Engineer: The target is acetolactate synthase from Rhodobacterales: MHLSDVLLDNNPGELWVRFRFIAPKIGSDIGRIGYDVASVDMEHLCQTLAVTYVAKYELDAARVVISLSDRPIEFGRTSPDATQFFEAYRLEQSRCIWEGL

The starting nanobody, numbered sequentially, is: QVKLEESGGGLVQAGGSLRLSCAASGRTSDIYRMGWFRQTPGKERELVAAIIVRYGYTHYADSVKGRFTISRDNAKSTVYLQMNSLKPEDTAVYYCAALDMLTMGIYWGPGTQVTVSS

Modelled complex:
Amino acid sequence: MHLSDVLLDNNPGELWVRFRFIAPKIGSDIGRIGYDVASVDMEHLCQTLAVTYVAKYELDAARVVISLSDRPIEFGRTSPDATQFFEAYRLEQSRCIWEGL
Amino acid sequence: QVKLEESGGGLVQAGGSLRLSCAASGRTSDIYRMGWFRQTPGKERELVAAIIVRYGYTHYADSVKGRFTISRDNAKSTVYLQMNSLKPEDTAVYYCAALDMLTMGIYWGPGTQVTVSS
């Protein structure tokens, strides 16, 4: 698993920082990582890597999005053959808070 | 441009059942997750149940586990909430929500009232 991109996305009224990872094992037939494990990994990546990045670059991020893909996919596109998971978190006092959707 | 329409709300006695439906129309191919939130007056919306529509993974609030079941019919772009063993504290407006995987935007339905009488 490796970080592919960090994108700054200015939705109306707030900044979203998107951390995009390539995680081949989520689409693998052998030793496949399902959403149950991937969701724990995404929360951990938010709480460690994303919080540190936002603090280092002094970003006023309202949301962090962590995305995993089993293969490179251009931002803003989908692929029917790819496996993708993502979670969005609100940042509050350097904590990643999952809000349910 | 996704439009959500809920149906199936109403009045039911405690211990009874209701099934809510949420039909999505418009550009639905990019919907990642759909779910149900509920809200009582003076409180924030709370998640009830959600499903990742492509993969079928579900999540439930602790207060509804074992009583409510979320399911999907992707051919109809529709999700359902089967609510069994209803309690008066389940009384709320239930809102369908859909998360777009490209924009991460959330679409909301207008809501449907569920009232559980004792």
């Amino acid at each position: 698993m490796h970080l592919s991109d960090v994108l700054l996305d200015n939705n109306p009224g707030e900044l979203w920082v998107r951390f995009r990872f390539i995680a081949p094992k989520i689409g693998s037939d052998i030793g496949r990582i399902g959403y149950d494990v991937a969701s724990v990994d995404m929360e951990h990546l938010c709480q460690t890597l994303a919080v540190t990045y936002v603090a280092k670059y002094e970003l006023d991020a309202a949301r962090v999005v962590i995305s995993l893909s089993d293969r490179p996919i251009e931002f803003g596109r989908t692929s029917p053959d790819a496996t993708q998971f993502f979670e969005a978190y609100r940042l509050e006092q350097s904590r990643c808070i999952w809000e349910g959707l | 441009q996704v439009k959500l329409e809920e149906s199936g709300g109403g009045l039911v006695q405690a211990g009874g059942s209701l099934r809510l439906s949420c039909a999505a129309s418009g550009r639905t191919s990019d919907i990642y997750r759909m779910g149900w939130f509920r809200q009582t007056p003076g409180k924030e919306r709370e998640l009830v149940a959600a499903i990742i529509v492509r993969y079928g993974y579900t999540h439930y609030a602790d207060s509804v586990k074992g009583r409510f079941t979320i399911s999907r019919d992707n051919a109809k772009s529709t999700v359902y909430l089967q609510m069994n063993s209803l309690k008066p504290e389940d009384t709320a407006v239930y809102y369908c929500a859909a998360l777009d995987m490209l924009t991460m935007g959330i679409y909301w339905g207008p809501g449907t009232q569920v009232t559980v009488s004792s």

Analyst: All structures and binding outcomes here are computed, not measured.

Engineer: The first trial puts glutamine in place of the binder's Leu99, which rests against target Leu101 from CDR3. How does it rank against the start?

Analyst: Above it in predicted binding, so it becomes the incumbent. Gln99 keeps that contact, though binder Arg33 loses a hydrogen bond to target Tyr35. The contacts don't explain the gain.

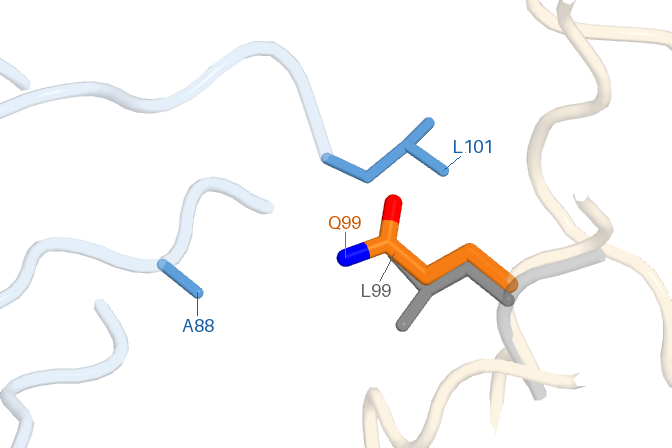
Glutamine (orange) in place of binder Leu99 (gray), with target Ala88 and Leu101 (blue). Only one of the repeated predictions is pictured each time, with dashes for its possible hydrogen bonds; only those that persist from model to model count as bonds in the text.

Engineer: Is binding better with serine in place of CDR3's Met104, which touches target Val65, Phe86 and Glu87?

Analyst: Better, the predictions say, and it carries forward. Ser104 hydrogen-bonds to target Arg18, and both it and binder Gln99 touch Phe86. A small hydroxyl probably suits the neighbouring arginine better than a greasy chain.

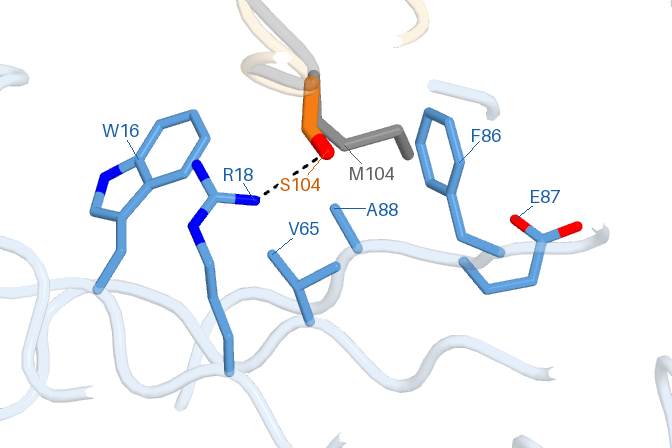
Serine in place of binder Met104, with target Arg18, Val65, Phe86 and Glu87.

Engineer: CDR1's Tyr32 lies against target Phe85 and Phe86 and hydrogen-bonds to the Phe86 backbone. Characterise isoleucine in its place.

Analyst: Severely impaired binding is predicted. Ile32 keeps only the Phe86 packing, presumably lacking both the ring's reach and its hydroxyl.

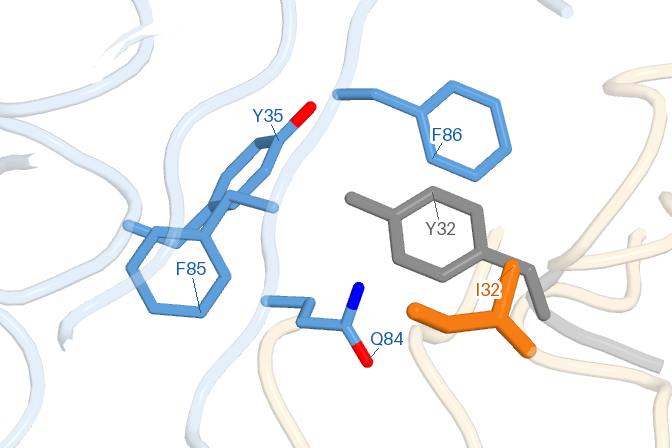
Isoleucine in place of binder Tyr32, with target Phe85 and Phe86.

Engineer: Now aspartate in place of Ser104, the partner of target Arg18, and threonine in place of CDR3's Ile106, which meets target Leu101. Would this outcompete the incumbent?

Analyst: No, it is expected to lose badly. Asp104 forms a salt bridge with Arg18, but Thr106 only grazes Leu101. Burying a charge or weakening hydrophobic packing could be responsible.

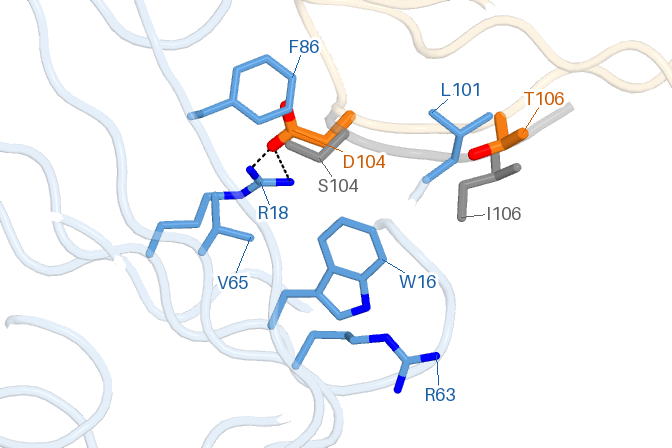
Aspartate and threonine in place of binder Ser104 and Ile106, with target Arg18, Phe86 and Leu101.

Engineer: CDR2's Tyr55 touches target Thr83 and Phe85 and hydrogen-bonds to the Gln84 backbone. CDR3's Thr103 bonds through its backbone to target Arg18. Does threonine in place of Tyr55, with leucine in place of Thr103, gain binding?

Analyst: No, the modelled loss is large. Thr55 hardly reaches the target, while Leu103 meets Phe86 and Glu87, and the Arg18 bond shifts to binder Leu102. Losing the tyrosine may be costly, but neither mutation is isolated.

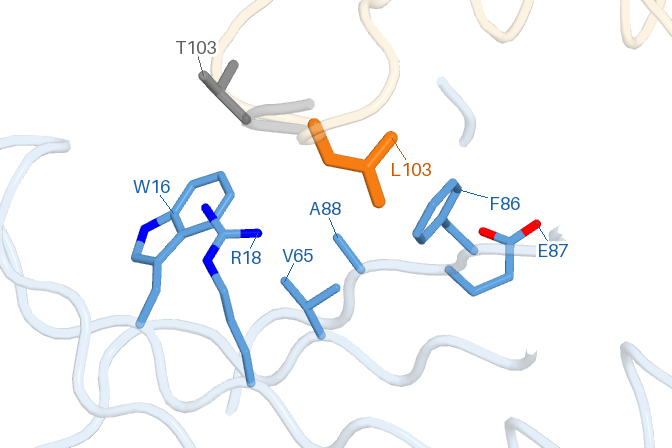
Leucine in place of binder Thr103, with target Arg18, Phe86 and Glu87.

Engineer: Where does leucine in place of Ser104 rank, given serine's contacts with target Arg18 and Phe86?

Analyst: Below the incumbent in predicted binding. Leu104 touches target Trp16, Val65 and Phe86 but cannot hydrogen-bond to Arg18. As with methionine, hydrophobic bulk seems a poor trade.

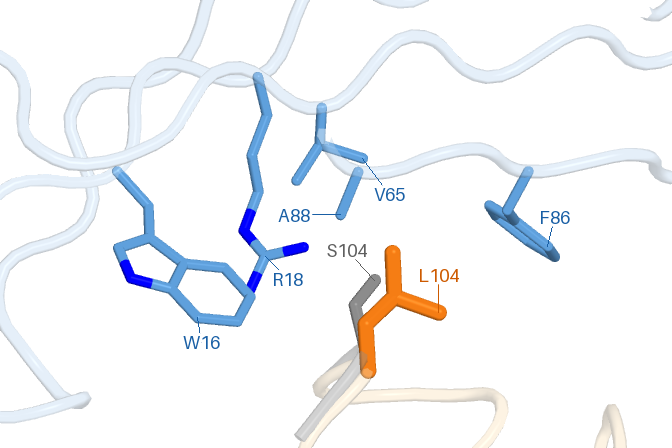
Leucine in place of binder Ser104, with target Trp16, Arg18, Val65 and Phe86.

Engineer: Is binding better with methionine in place of Tyr32, the ring against target Phe85 and Phe86?

Analyst: No, it is computed to be much worse. Met32 reaches target Tyr35 and Phe86 but loses Phe85 and the backbone bond. Flexible packing apparently cannot replace them.

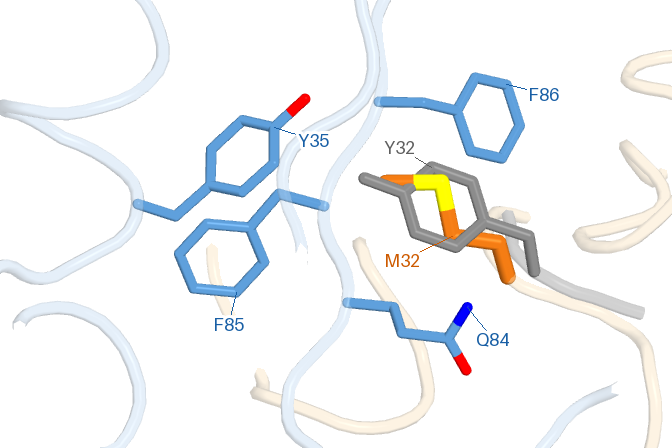
Methionine in place of binder Tyr32, with target Tyr35, Phe85 and Phe86.

Engineer: Characterise phenylalanine in place of that same Tyr32, plus glutamate in place of CDR2's Ile52, which touches target Tyr35.

Analyst: Predicted binding is sharply impaired. Phe32 contacts target Tyr35 and both phenylalanines but cannot make the hydrogen bond. Glu52 finds no lasting partner, and binder Tyr55 loses its backbone bond. Either mutation could be responsible.

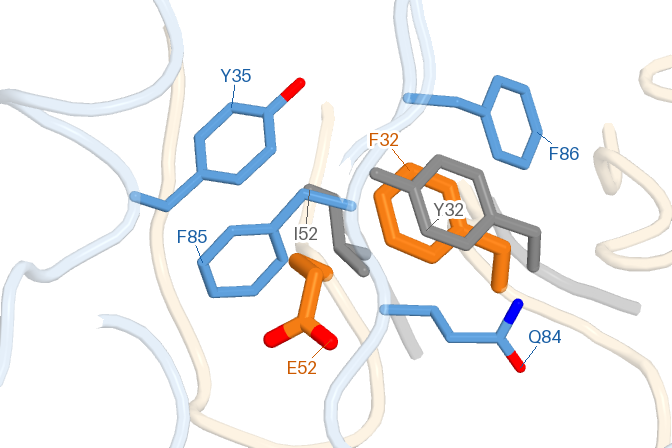
Phenylalanine and glutamate in place of binder Tyr32 and Ile52, with target Tyr35, Phe85 and Phe86.

Engineer: CDR1's Arg33 forms a salt bridge with target Glu87 and touches target Leu101. CDR2's Arg54 skims the target loop around Pro80. Would threonine in place of Arg33, with phenylalanine in place of Arg54, outcompete the incumbent?

Analyst: It would be expected to lose heavily. Thr33 keeps only Leu101, and Phe54 has no stable contact. The missing salt bridge is a plausible, unisolated cause.

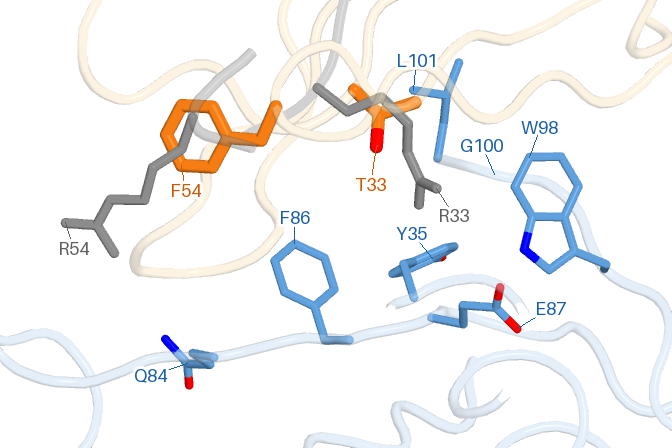
Threonine and phenylalanine in place of binder Arg33 and Arg54, with target Glu87 and Leu101.

Engineer: Does isoleucine in place of that loosely engaged Arg54 gain binding?

Analyst: No, the predicted effect is about neutral, so the incumbent stays. Ile54 makes no lasting contact, suggesting arginine contributes little and pointing toward position 33 in the previous trial.

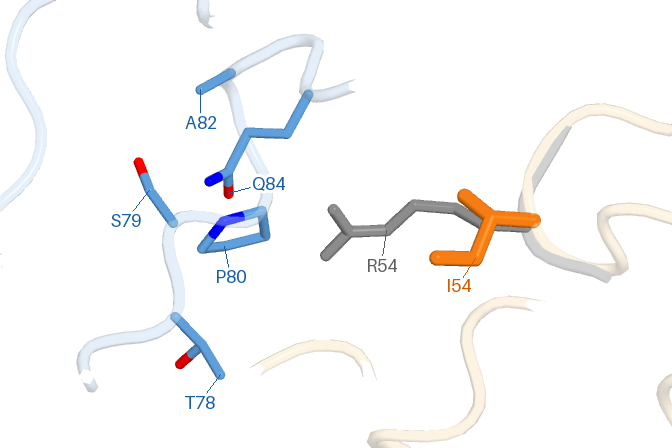
Isoleucine in place of binder Arg54, with target Thr78, Ser79, Pro80, Ala82 and Gln84.

Engineer: CDR2's Tyr57 touches target Tyr35 and Phe85 and hydrogen-bonds to the Tyr35 backbone. How does isoleucine in its place rank?

Analyst: Roughly level in predicted binding, and it isn't kept. Ile57 retains only the Tyr35 packing, so the other contacts appear dispensable.

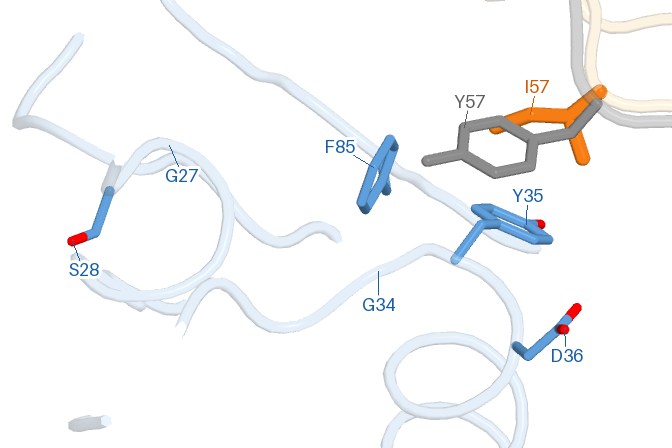
Isoleucine in place of binder Tyr57, with target Tyr35 and Phe85.

Engineer: Next is lysine in place of the loosely engaged Arg54, with leucine in place of CDR3's Met101, which touches target Thr78, Gln84 and Phe86. Is binding better?

Analyst: Yes, by prediction, making this the incumbent. Lys54 hydrogen-bonds to the target's Pro80 backbone. Binder Leu101 keeps Gln84 and Phe86, while binder Leu102 leaves target Arg77 and Thr78. The new bond or leucine's fit may help; the credit cannot be divided.

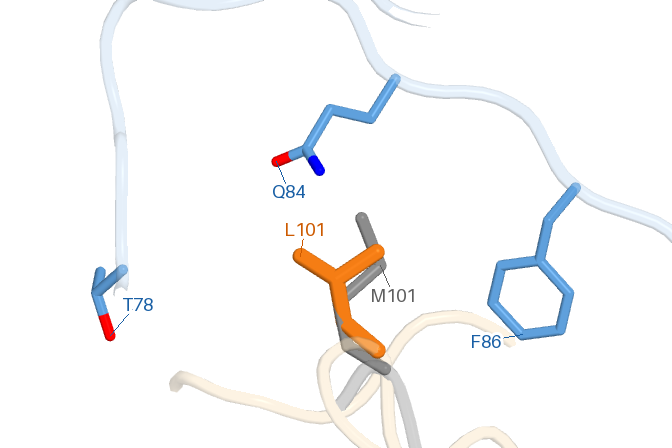
Leucine in place of binder Met101, with target Thr78, Gln84 and Phe86.

Engineer: Characterise asparagine in place of Tyr32, which still touches target Phe85 and bonds to Phe86.

Analyst: Greatly impaired binding is computed. Asn32 only rests against Phe86. Binder Arg33 picks up a bond to that backbone, yet this apparently cannot make up for the tyrosine.

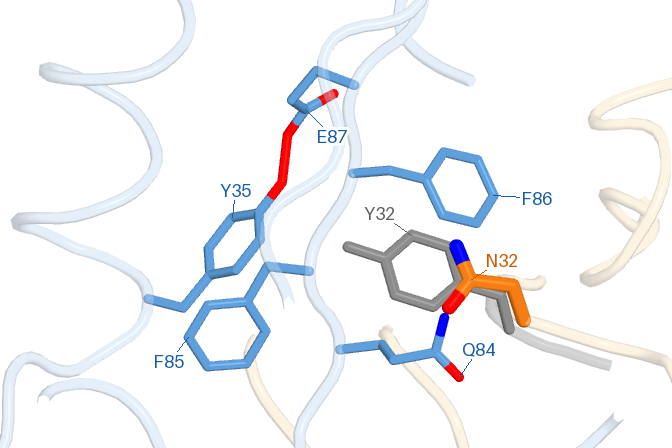
Asparagine in place of binder Tyr32, with target Phe85 and Phe86.

Engineer: Would tyrosine in place of CDR3's Leu102, which touches target Gly76, outcompete the incumbent?

Analyst: No, it is predicted to lose. Tyr102 keeps Gly76, adds target Arg77 and hydrogen-bonds to Thr78. These extra contacts leave the decline unexplained.

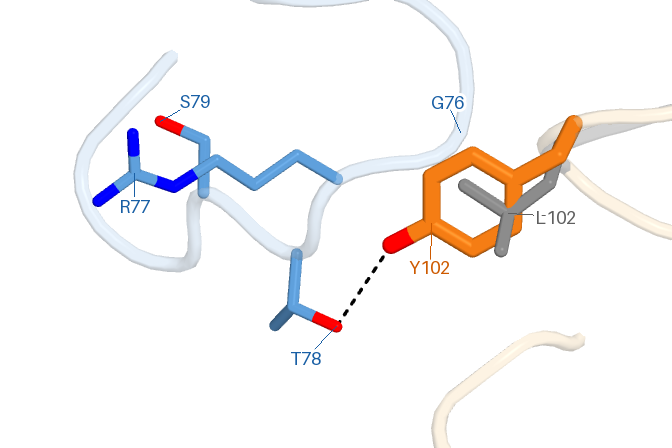
Tyrosine in place of binder Leu102, with target Gly76, Arg77 and Thr78.

Engineer: Does serine in place of Tyr32, beside target Phe85 and Phe86, gain binding?

Analyst: No, modelled binding falls steeply. Ser32 touches only Phe86, and binder Arg33 again bonds to that backbone. A hydroxyl this short probably cannot reach where tyrosine's does.

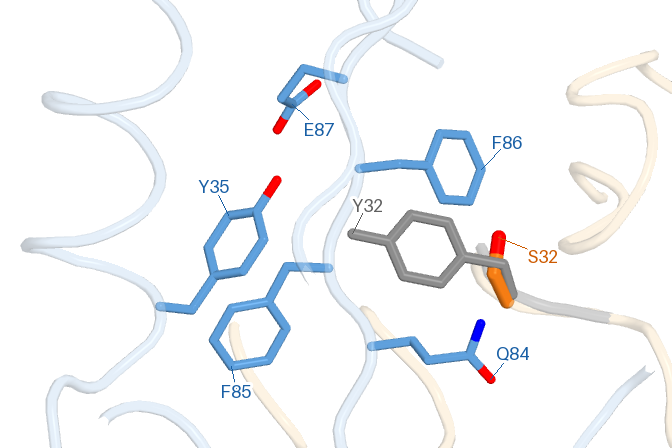
Serine in place of binder Tyr32, with target Phe85 and Phe86.

Engineer: How does arginine in place of Tyr55, with proline in place of Ser104, rank? The originals engage target Thr83 through Phe85, and Arg18 and Phe86, respectively.

Analyst: Far below the incumbent in predicted binding. The variant has no reliable modelled placement, so its contacts are unknown. Losing either residue's interactions, or proline constraining the loop, might contribute.

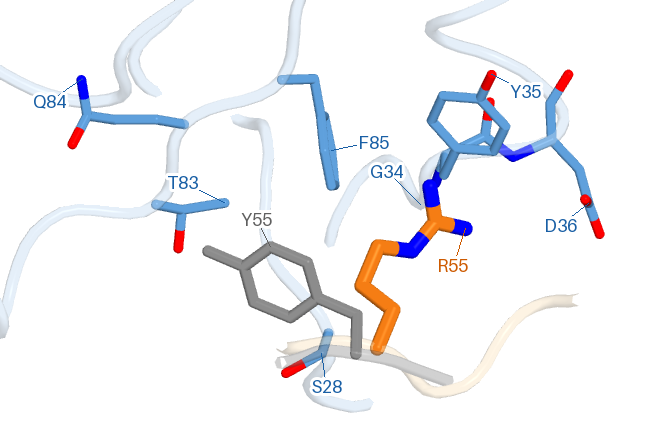
Arginine in place of binder Tyr55, laid onto the earlier design's pose, with target Thr83, Gln84 and Phe85.

Engineer: Which design is best overall?

Analyst: The one carrying Lys54, Gln99, Leu101 and Ser104. It has a confidently modelled interface and is predicted to bind far better than the start: QVKLEESGGGLVQAGGSLRLSCAASGRTSDIYRMGWFRQTPGKERELVAAIIVKYGYTHYADSVKGRFTISRDNAKSTVYLQMNSLKPEDTAVYYCAAQDLLTSGIYWGPGTQVTVSS

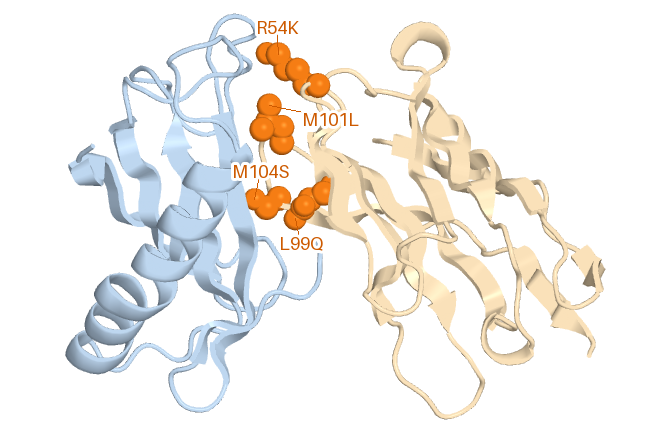
The final complex, with the target pale blue, the binder pale orange and changed side chains as orange spheres.

Engineer: What does this target want from a binder?

Analyst: The predictions favor gripping the target strand from Gln84 to Glu87. Binder Tyr32 has the strongest support, offering a ring for packing and a hydroxyl for backbone bonding. They also favor keeping Arg33 against Glu87, aromatic Tyr55, and hydrophobic Ile52 and Ile106, though those change only in paired mutations.

At binder position 104 they favor a small, neutral hydrogen-bonding side chain facing target Arg18, along with glutamine at 99 and the pairing of Lys54 with Leu101. Positions 54 and 57 each tolerate isoleucine. They disfavor replacing Tyr32, hydrophobic bulk at 104 and tyrosine at 102, where more contacts accompany weaker predicted binding.